Reading an antibody interface with a DUF5659 protein

The starting design is an antibody Fv that sits against helices and neighboring loops of a DUF5659 domain-containing protein from Eubacteriales. Nothing here is measured in a lab: structures and outcomes alike are computed predictions.

Target: MDTKTTVLCGANSYTRKYYFNPAFKLLPDSVKKELQIMCVTFTESAGGQITLEFDHLGNLKFKVAADDADYLFDEIESGMLISSFQRKKRELLEEIELFYKAVILKMEL

Starting design: VH: QVQLVQSGAEVKKPGASVKVSCKAFGYIFTLYLIHWVRQAPGQGLEWVGWIKARTGKTNYAQKFQGRVTMTRDTSISTAYMELSRLRSDDTAVYYCARSLALQERFDIWGQGTMVTVSS VL: DIQMTQSPSSVSASVGDRVTIACRASESLGYYLNWYQQRPGKAPQLLIYAITNLQSGVPSRFSGSGSGTDFTLTINSLQPEDFATYYCQQYEKSPLTFGGGTKLEIK

Here is the predicted structure of the unmutated complex.
């Protein structure tokens, strides 16, 4: 049931734009800033596009894409950055998942 | 039922320490913060600090830094607040309350623990 | 620290009245303001979170509004159970701080 994903935020090196989903406006401003920094750091270093989105189970996932013709996209840097974000920001990402489930989906946990 | 149940009232002399407990029921203790908030007789609410139940990480209001220690025991879903070097103006009802880390609203409160400091 | 100032400190009103309670922050809060109700001898209870959102089980006669530094709790058609003390609380930055409270008394 992959059609029920919810985008949190993302960045696109081709348009040089950052997107933040306004459904998540209640997240603390410091968290919104950390998410923006994470996404922009990715696209400035590796290129391509990055999206953070929730799957149908409420788990937060990194989705990376690059244009087929983009030979400047750095696949090695992409992998290292994603791994680094997941390790260094583990607690924050888990707290964002809980926020999604409790505040957005209104689940009783 | 989701609830927080606190230990009973305490009477202490100046200079002593007090340790108040807060036991969680009906929810996953390790997913939340436990905050401590106090209220002197006839006065308003004053935030003391929080502890993250999962990690034990703490954040104290500067006023209490050096005198307060917050701990928890995840095996019994219980948080503790210890306040040392008590003085008469520490006389208050001490509440525990839970919140999410990223949405600090106190949707469940304990019943309160009266701590009286008198000579 | 963000200081929270509530006004009035007390108000007398009758059942059926409309009451407004003000809360002013020393700096802008974004969405990070909550309201609590405390009945005598009881723990506070969450009433409204993030300025405007009613906590589950809170009657629709309660509403919150405001932005920036100025916020309002409104109670339409007061009921006997609404006579209590009301507190605003900010969570824009640590330390978390509360307003001084507004005591709502029966006239």
């Amino acid at each position: 049931m992959d059609t029920k994903t919810t985008v949190l935020c993302g960045a696109n090196s081709y348009t040089r734009k950052y997107y933040f989903n306004p459904a998540f406006k209640l997240l603390p401003d410091s968290v919104k800033k950390e998410l923006q920094i994470m996404c922009v750091t990715f696209t400035e270093s590796a290129g391509g596009q990055i999206t953070l989105e929730f799957d149908h189970l409420g788990n937060l996932k990194f989705k990376v894409a690059a244009d087929d013709a983009d030979y400047l996209f750095d696949e090695i840097e992409s992998g290292m950055l994603i791994s680094s974000f997941q390790r260094k920001k583990r607690e924050l990402l888990e707290e964002i998942e809980l926020f999604y489930k409790a505040v957005i989906l209104k689940m009783e946990l | 039922q989701v609830q927080l149940v606190q230990s009973g009232a305490e009477v202490k002399k100046p200079g002593a320490s007090v340790k108040v407990s807060c036991k969680a029921f009906g929810y996953i203790f390790t997913l939340y913060l436990i905050h401590w908030v106090r209220q002197a007789p006839g006065q308003g609410l004053e935030w003391v600090g929080w502890i993250k139940a999962r990690t034990g990480k703490t954040n104290y209001a500067q006023k209490f830094q050096g005198r307060v220690t917050m701990t928890r025991d995840t095996s019994i879903s219980t948080a503790y607040m210890e306040l040392s070097r008590l003085r008469s103006d520490d006389t208050a009802v001490y509440y525990c309350a839970r919140s999410l880390a990223l949405q600090e609203r106190f949707d469940i409160w304990g019943q309160g623990t009266m701590v009286t400091v008198s000579s | 620290d963000i200081q929270m100032t509530q006004s009035p400190s007390s108000v007398s009103a009758s059942v059926g009245d409309r009451v407004t309670i003000a809360c002013r922050a020393s700096e802008s809060l974004g969405y990070y303001l909550n309201w609590y109700q405390q009945r005598p001898g009881k723990a506070p209870q969450l009433l409204i979170y993030a300025i405007t959102n009613l906590q589950s089980g809170v009657p629709s006669r309660f509403s919150g509004s405001g932005s920036g530094t100025d916020f309002t709790l409104t109670i339409n058609s007061l009921q006997p159970e609404d006579f209590a003390t009301y507190y605003c609380q900010q969570y824009e930055k640590s330390p978390l701080t509360f307003g001084g409270g507004t005591k709502l008394e029966i006239k």

Numbering runs sequentially along each chain. At the center, heavy-chain L102 in CDR-H3 nestles among target L27, P28, V31, E95 and I96. Heavy-chain K52, R54 and K57 in CDR-H2 form salt bridges to the target's acidic patch of E91, E94 and E95, while the light chain lies along target K25 to D29.

What do heavy-chain I28T and Y32F do in CDR-H1, where both original residues only graze target L109? The variant is predicted to bind better and becomes the working design. T28 hydrogen-bonds to the backbone of target L109, and F32 rests against that residue. A small hydroxyl and a nonpolar ring plausibly suit this terminal leucine, though their contributions cannot be separated.

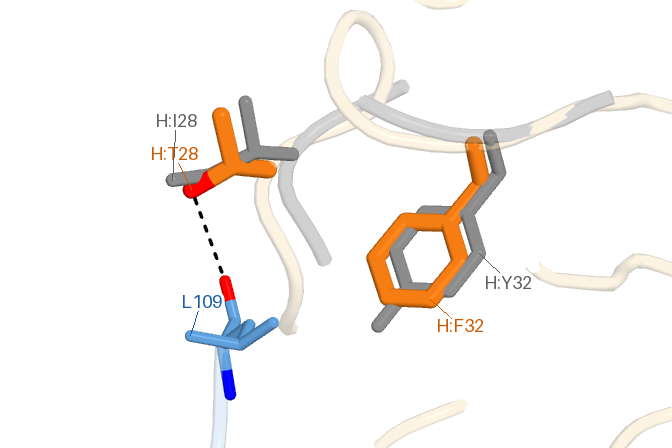
Heavy-chain I28T and Y32F beside target L109, with old side chains gray, new ones orange and target residues blue. Dashes in these pictures mark polar contacts in a single prediction; some don't hold up in repeat predictions, and the text doesn't count them.

How do heavy-chain R54T and L102N fare? R54 now only brushes target E94, while L102 fills the central pocket. The pair comes out far behind in the prediction. The model cannot place this variant reliably, so its contacts are unknown, but a polar amide is probably costly in so greasy a pocket.

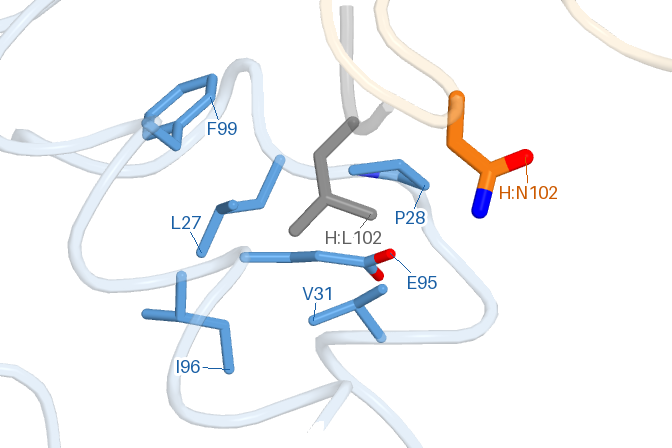
Heavy-chain L102N, laid onto the earlier pose, among target L27, P28, V31, E95, I96 and F99.

What if two heavy-chain leucines become isoleucines, through L31I and L102I? The first leans on target L98, and the second occupies the pocket. By the model, this variant is far less likely to bind. I31 adds target L109, I102 trades target L27 for F99, and heavy-chain T28 loses its hydrogen bond. Branching next to the backbone may fit the pocket poorly, although either substitution could be responsible.

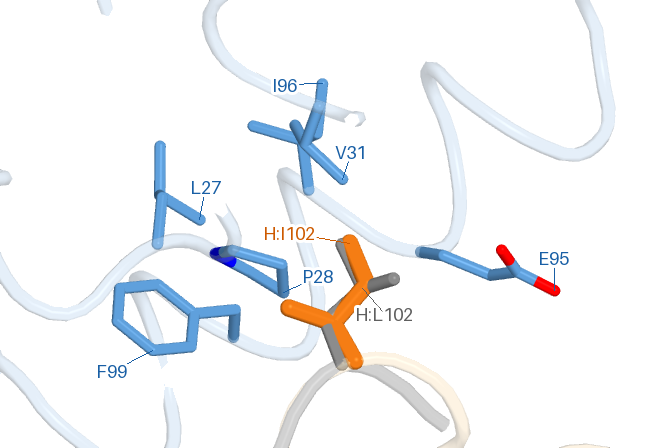
Heavy-chain L102I among target L27, P28, V31, E95, I96 and F99.

What follows from heavy-chain T28L with light-chain Y32K? T28 bonds to the backbone of target L109, while Y32 in CDR-L1 lies along target L27 to D29 and hydrogen-bonds at both ends. The variant is predicted to bind worse. The new leucine makes no lasting contact, and the lysine only skims target P28 and D29. Lost hydrogen bonds and packing are a likely cost.

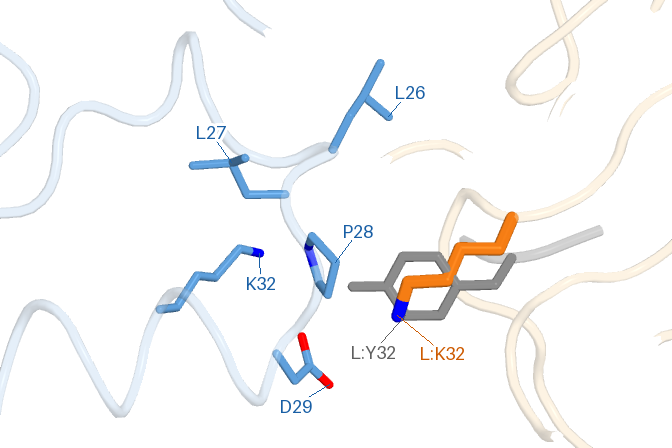
Light-chain Y32K near target L26, L27, P28 and D29.

How does the light chain take Y31Q and A50I? Y31 covers target K25 and L26, and A50 in CDR-L2 also meets L26. This round comes out behind in the prediction. Both new residues touch target L26, but the K25 contact goes, and light-chain Y32 and heavy-chain T28 lose bonds to the target backbone. Glutamine may cover the loop less well than a ring, or isoleucine may crowd it.

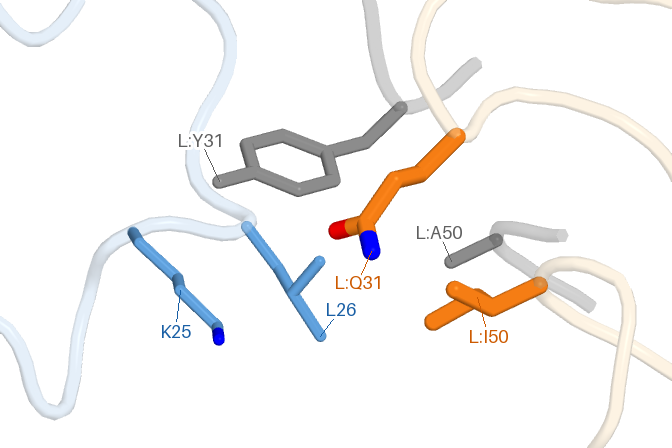
Light-chain Y31Q and A50I beside target K25 and L26.

What about heavy-chain R105S with light-chain Y32M? R105 in CDR-H3 just reaches target V103, and Y32 hydrogen-bonds to target L27 and D29. The variant is more likely to bind, by the model, and both substitutions enter the working design. S105 has no stable contact, M32 lightly touches target L26 to P28, and light-chain Y49 gains a hydrogen bond to target K106. Removing arginine may ease that lysine's approach, but the contacts explain the gain only partly.

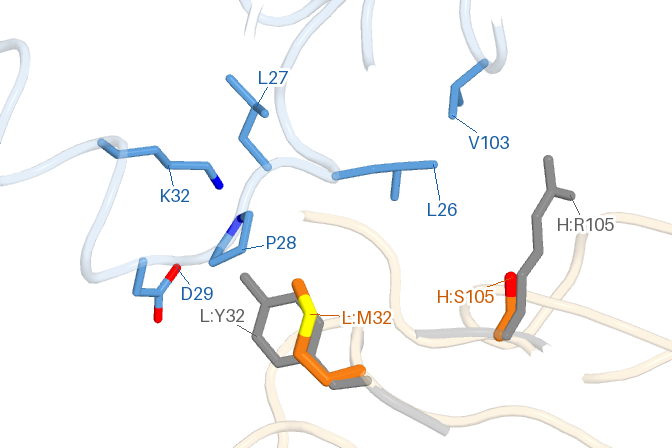
Light-chain Y32M and heavy-chain R105S with target L26 to D29 and V103.

Where do heavy-chain Y27L and L102V lead? Y27 in CDR-H1 grazes target L109, and L102 sits in the pocket, here also touching target F99. The pair is predicted to bind far worse. Heavy-chain L27 remains peripheral, while V102 keeps most of the pocket but misses target I96. Valine may be too short, though that alone hardly explains so large a drop.

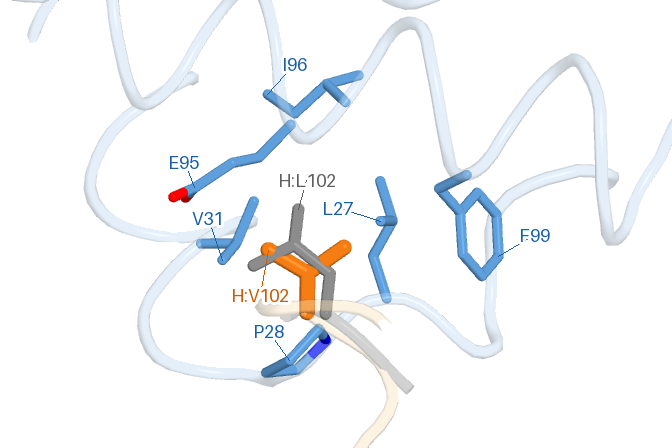
Heavy-chain L102V among target L27, P28, V31, E95, I96 and F99.

And if heavy-chain L102V comes with Y27F, replacing the same pocket leucine and the same tyrosine near target L109? This version comes out behind the working design in the prediction. The pose shifts, F27 has no persistent contact, and V102 lies against target E91, bonding to it through its own backbone. This suggests that valine anchors the loop less securely than leucine.

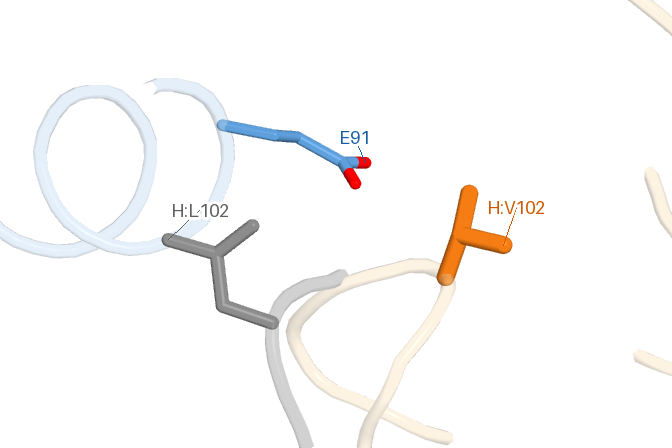
Heavy-chain L102V beside target E91, with the old binder laid onto the new pose.

What comes of heavy-chain A101H and light-chain Y31E? A101 in CDR-H3 touches target E95, and Y31 spans target K25 and L26. By the model, the variant is less likely to bind. H101 still meets target E95, but E31 keeps only L26 and forms no salt bridge with K25. Heavy-chain L102 also loses target L27. The ring's breadth may matter more than a complementary charge, or histidine may disturb its neighbor.

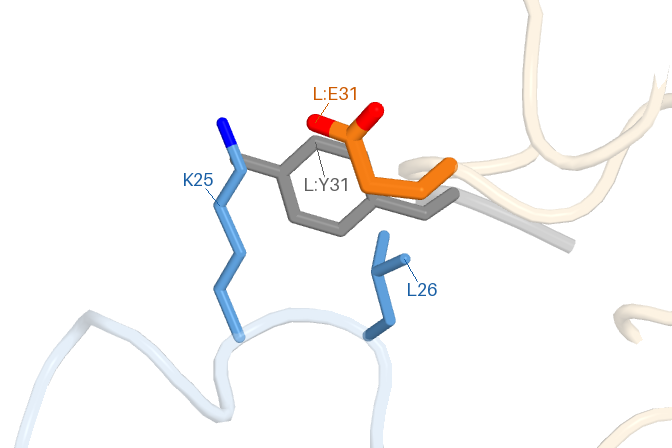
Light-chain Y31E beside target K25 and L26.

How does heavy-chain K52R do alongside light-chain Y31G? K52 pairs with target E91 and E95, while Y31 rests on target K25 and L26. The result is predicted to bind worse. Arginine preserves the salt bridges, whereas glycine offers the target no steady surface, so the missing ring is the likelier cause.

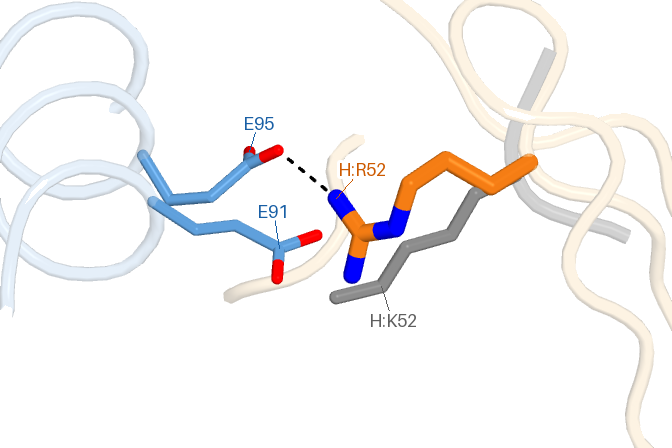
Heavy-chain K52R with target E91 and E95.

What happens with heavy-chain L31Y and Q103M? L31 contacts target L98, and Q103 in CDR-H3 contacts target F99. The pair comes out ahead in the prediction and joins the working design. Y31 spans target L98 and L109, M103 reaches target L26, F99 and V103, and light-chain M32 settles against target P28. Both new side chains cover more hydrophobic surface, which probably underlies their joint gain.

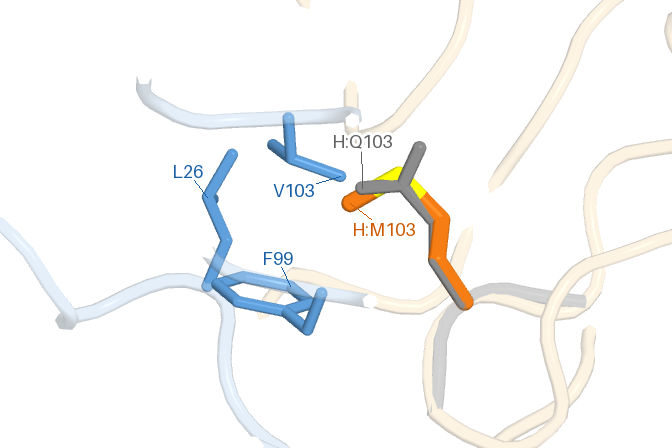
Heavy-chain Q103M among target L26, F99 and V103.

What is the effect of heavy-chain Y31H with light-chain E92Y? Y31 lies across target L98 and L109, and E92 in CDR-L3 sits near the similarly negative target D29. The prediction is about level, so the working design stays. H31 keeps target L98 and bonds to the L109 backbone, while Y92 brushes target D29. The charge repulsion may be minor, or the two changes may offset each other.

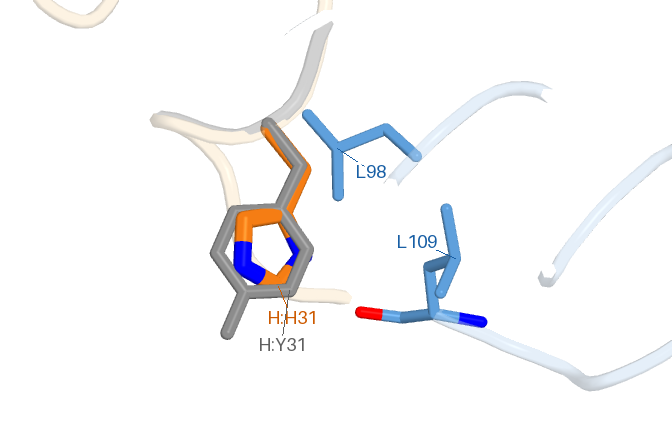
Heavy-chain Y31H beside target L98 and L109.

How do heavy-chain F32M and L102I compare with the working design, where F32 presses on target L109 and L102 holds the pocket? They are predicted to bind worse. Heavy-chain M32 scarcely reaches target L109, I102 again exchanges target L27 for F99, and heavy-chain M103 loses target L26. The repeated exchange suggests that the pocket distinguishes shape as well as greasiness.

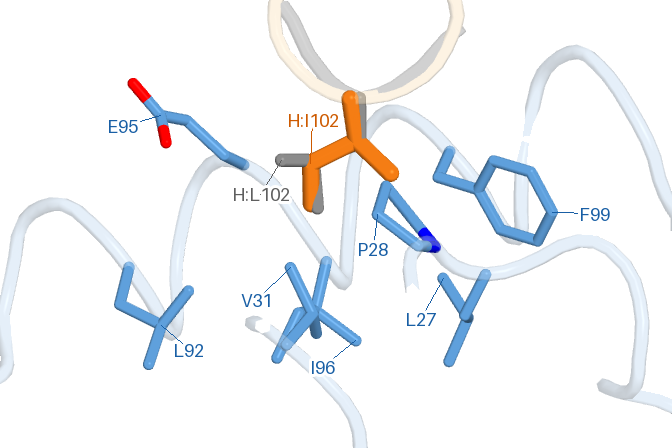
Heavy-chain L102I among target L27, P28, V31, E95, I96 and F99.

What if heavy-chain K57R accompanies light-chain M32Y? K57 by now has no regular partner, and M32 touches target P28. By the model, binding is about as likely as before, and neither substitution is kept. R57 forms a salt bridge with target E91, and Y32 recovers its hydrogen bonds to target L27 and D29. These polar contacts may only repay the cost of displacing water.

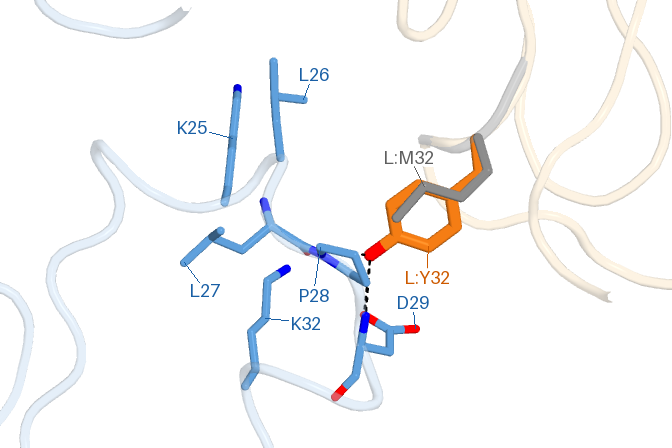
Light-chain M32Y along target K25 to D29.

What do heavy-chain Y27R and light-chain Y49W bring? Y27 sits at the fringe of target L109, and the framework residue Y49 hydrogen-bonds to target K106. The variant comes out far behind in the prediction. R27 gains a salt bridge to target E108 and a bond to the L109 backbone, but heavy-chain T28 and F32 lose their hold on L109. W49 meets target L26 and V103 in place of K106. The new contacts seem to displace more valuable ones.

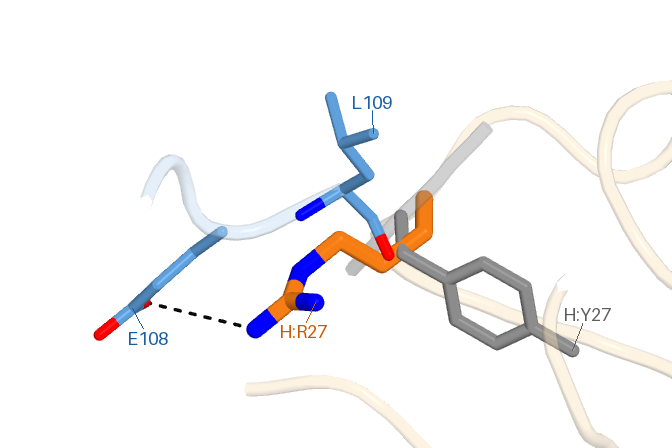
Heavy-chain Y27R beside target E108 and L109.

How does the design respond to heavy-chain R54S and L100P? R54 skims target E94, and L100 in CDR-H3 rests on target A102. It is less likely to bind, by the model. S54 grazes target L98 and P100 meets target A102 and V103. Despite other added contacts, heavy-chain T28 loses target L109 and heavy-chain Y31 loses L98. Proline's rigid backbone may alter how the loops sit.

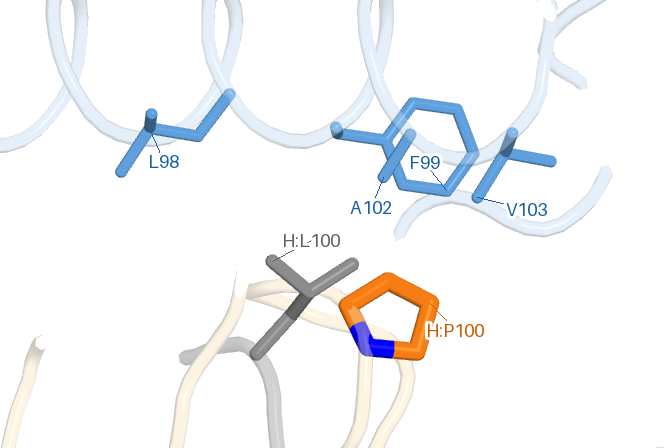
Heavy-chain L100P near target L98, F99, A102 and V103.

What do tryptophans do in heavy-chain K52W and L100W? K52 bridges target E91 and E95, and L100 contacts target A102. The variant is predicted to bind far worse. W52 lies against the glutamates without balancing their charge, and W100 spreads over target L98, A102 and L109. Heavy-chain F32 loses target L109, and heavy-chain L102 loses target V31. Lost salt bridges and crowding probably both contribute.

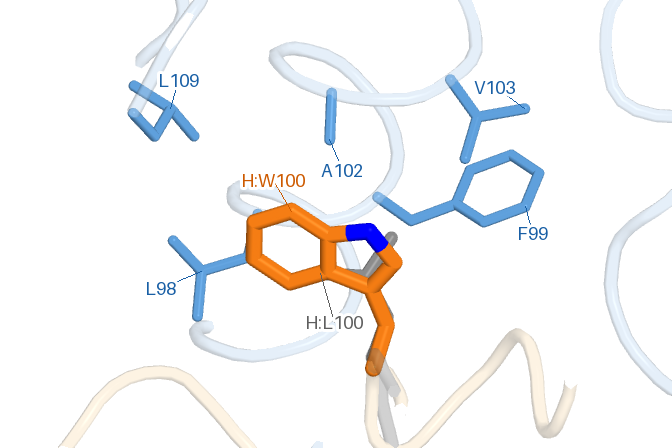
Heavy-chain L100W near target L98, A102 and L109.

How do heavy-chain L100M and M103Y turn out? L100 touches target A102, while M103 lies among target L26, F99 and V103. This round comes out far behind in the prediction. M100 adds target L98 and Y103 keeps the same partners, so the contacts do not explain the drop. A rigid ring may fit less comfortably than flexible methionine.

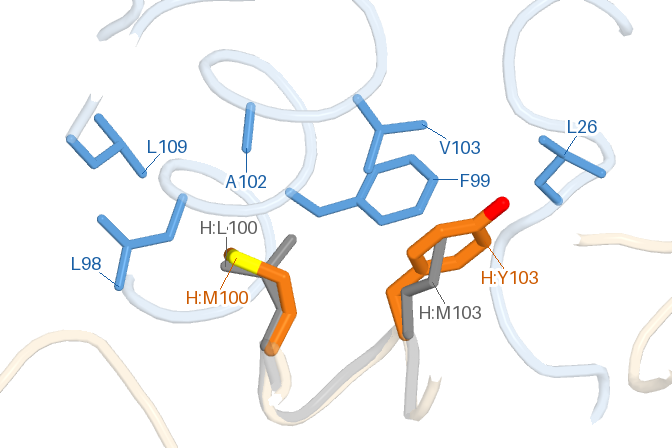
Heavy-chain L100M and M103Y with target L26, L98, F99, A102 and V103.

The best design overall is the working design from the eleventh round, predicted to bind far better than the start. It carries heavy-chain I28T, L31Y, Y32F, Q103M and R105S with light-chain Y32M, and its interface is modelled with confidence.

Final design: VH: QVQLVQSGAEVKKPGASVKVSCKAFGYTFTYFLIHWVRQAPGQGLEWVGWIKARTGKTNYAQKFQGRVTMTRDTSISTAYMELSRLRSDDTAVYYCARSLALMESFDIWGQGTMVTVSS VL: DIQMTQSPSSVSASVGDRVTIACRASESLGYMLNWYQQRPGKAPQLLIYAITNLQSGVPSRFSGSGSGTDFTLTINSLQPEDFATYYCQQYEKSPLTFGGGTKLEIK

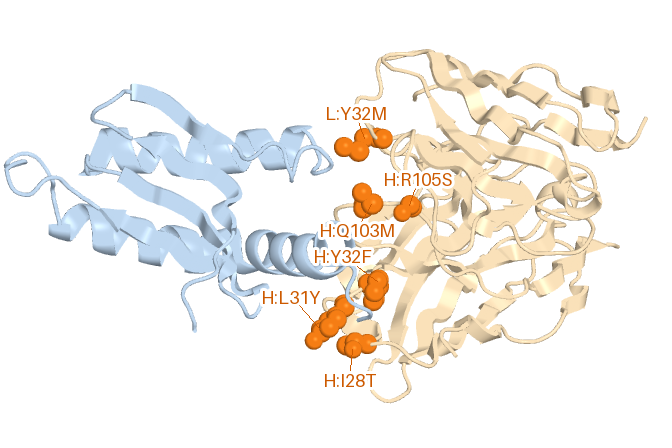
The final complex, with the target pale blue, the binder pale orange and side chains that differ from the start as orange spheres.

For this target, the predictions favor a closely fitted hydrophobic CDR-H3, although paired substitutions leave each position's share uncertain. They prefer leucine at heavy-chain 102 in the central pocket, methionine at heavy-chain 103 against target L26, F99 and V103, and leucine at heavy-chain 100 on target A102.

Around that core, they favor a small hydrogen-bonding residue at heavy-chain 28 and rings at heavy-chain 31 and 32 to hold target L98 and L109. They also favor a positive charge at heavy-chain 52 for target E91 and E95, tyrosine at light-chain 31 over target K25 and L26, and tyrosine at light-chain 49 for target K106. Light-chain 32 appears to accept methionine or tyrosine, and light-chain 92 and heavy-chain 57 seem tolerant.

The predictions argue against polar, shorter or beta-branched residues at heavy-chain 102, proline or great bulk at heavy-chain 100, losing the ring at light-chain 31, and new contacts that come at the expense of the hold on target L109.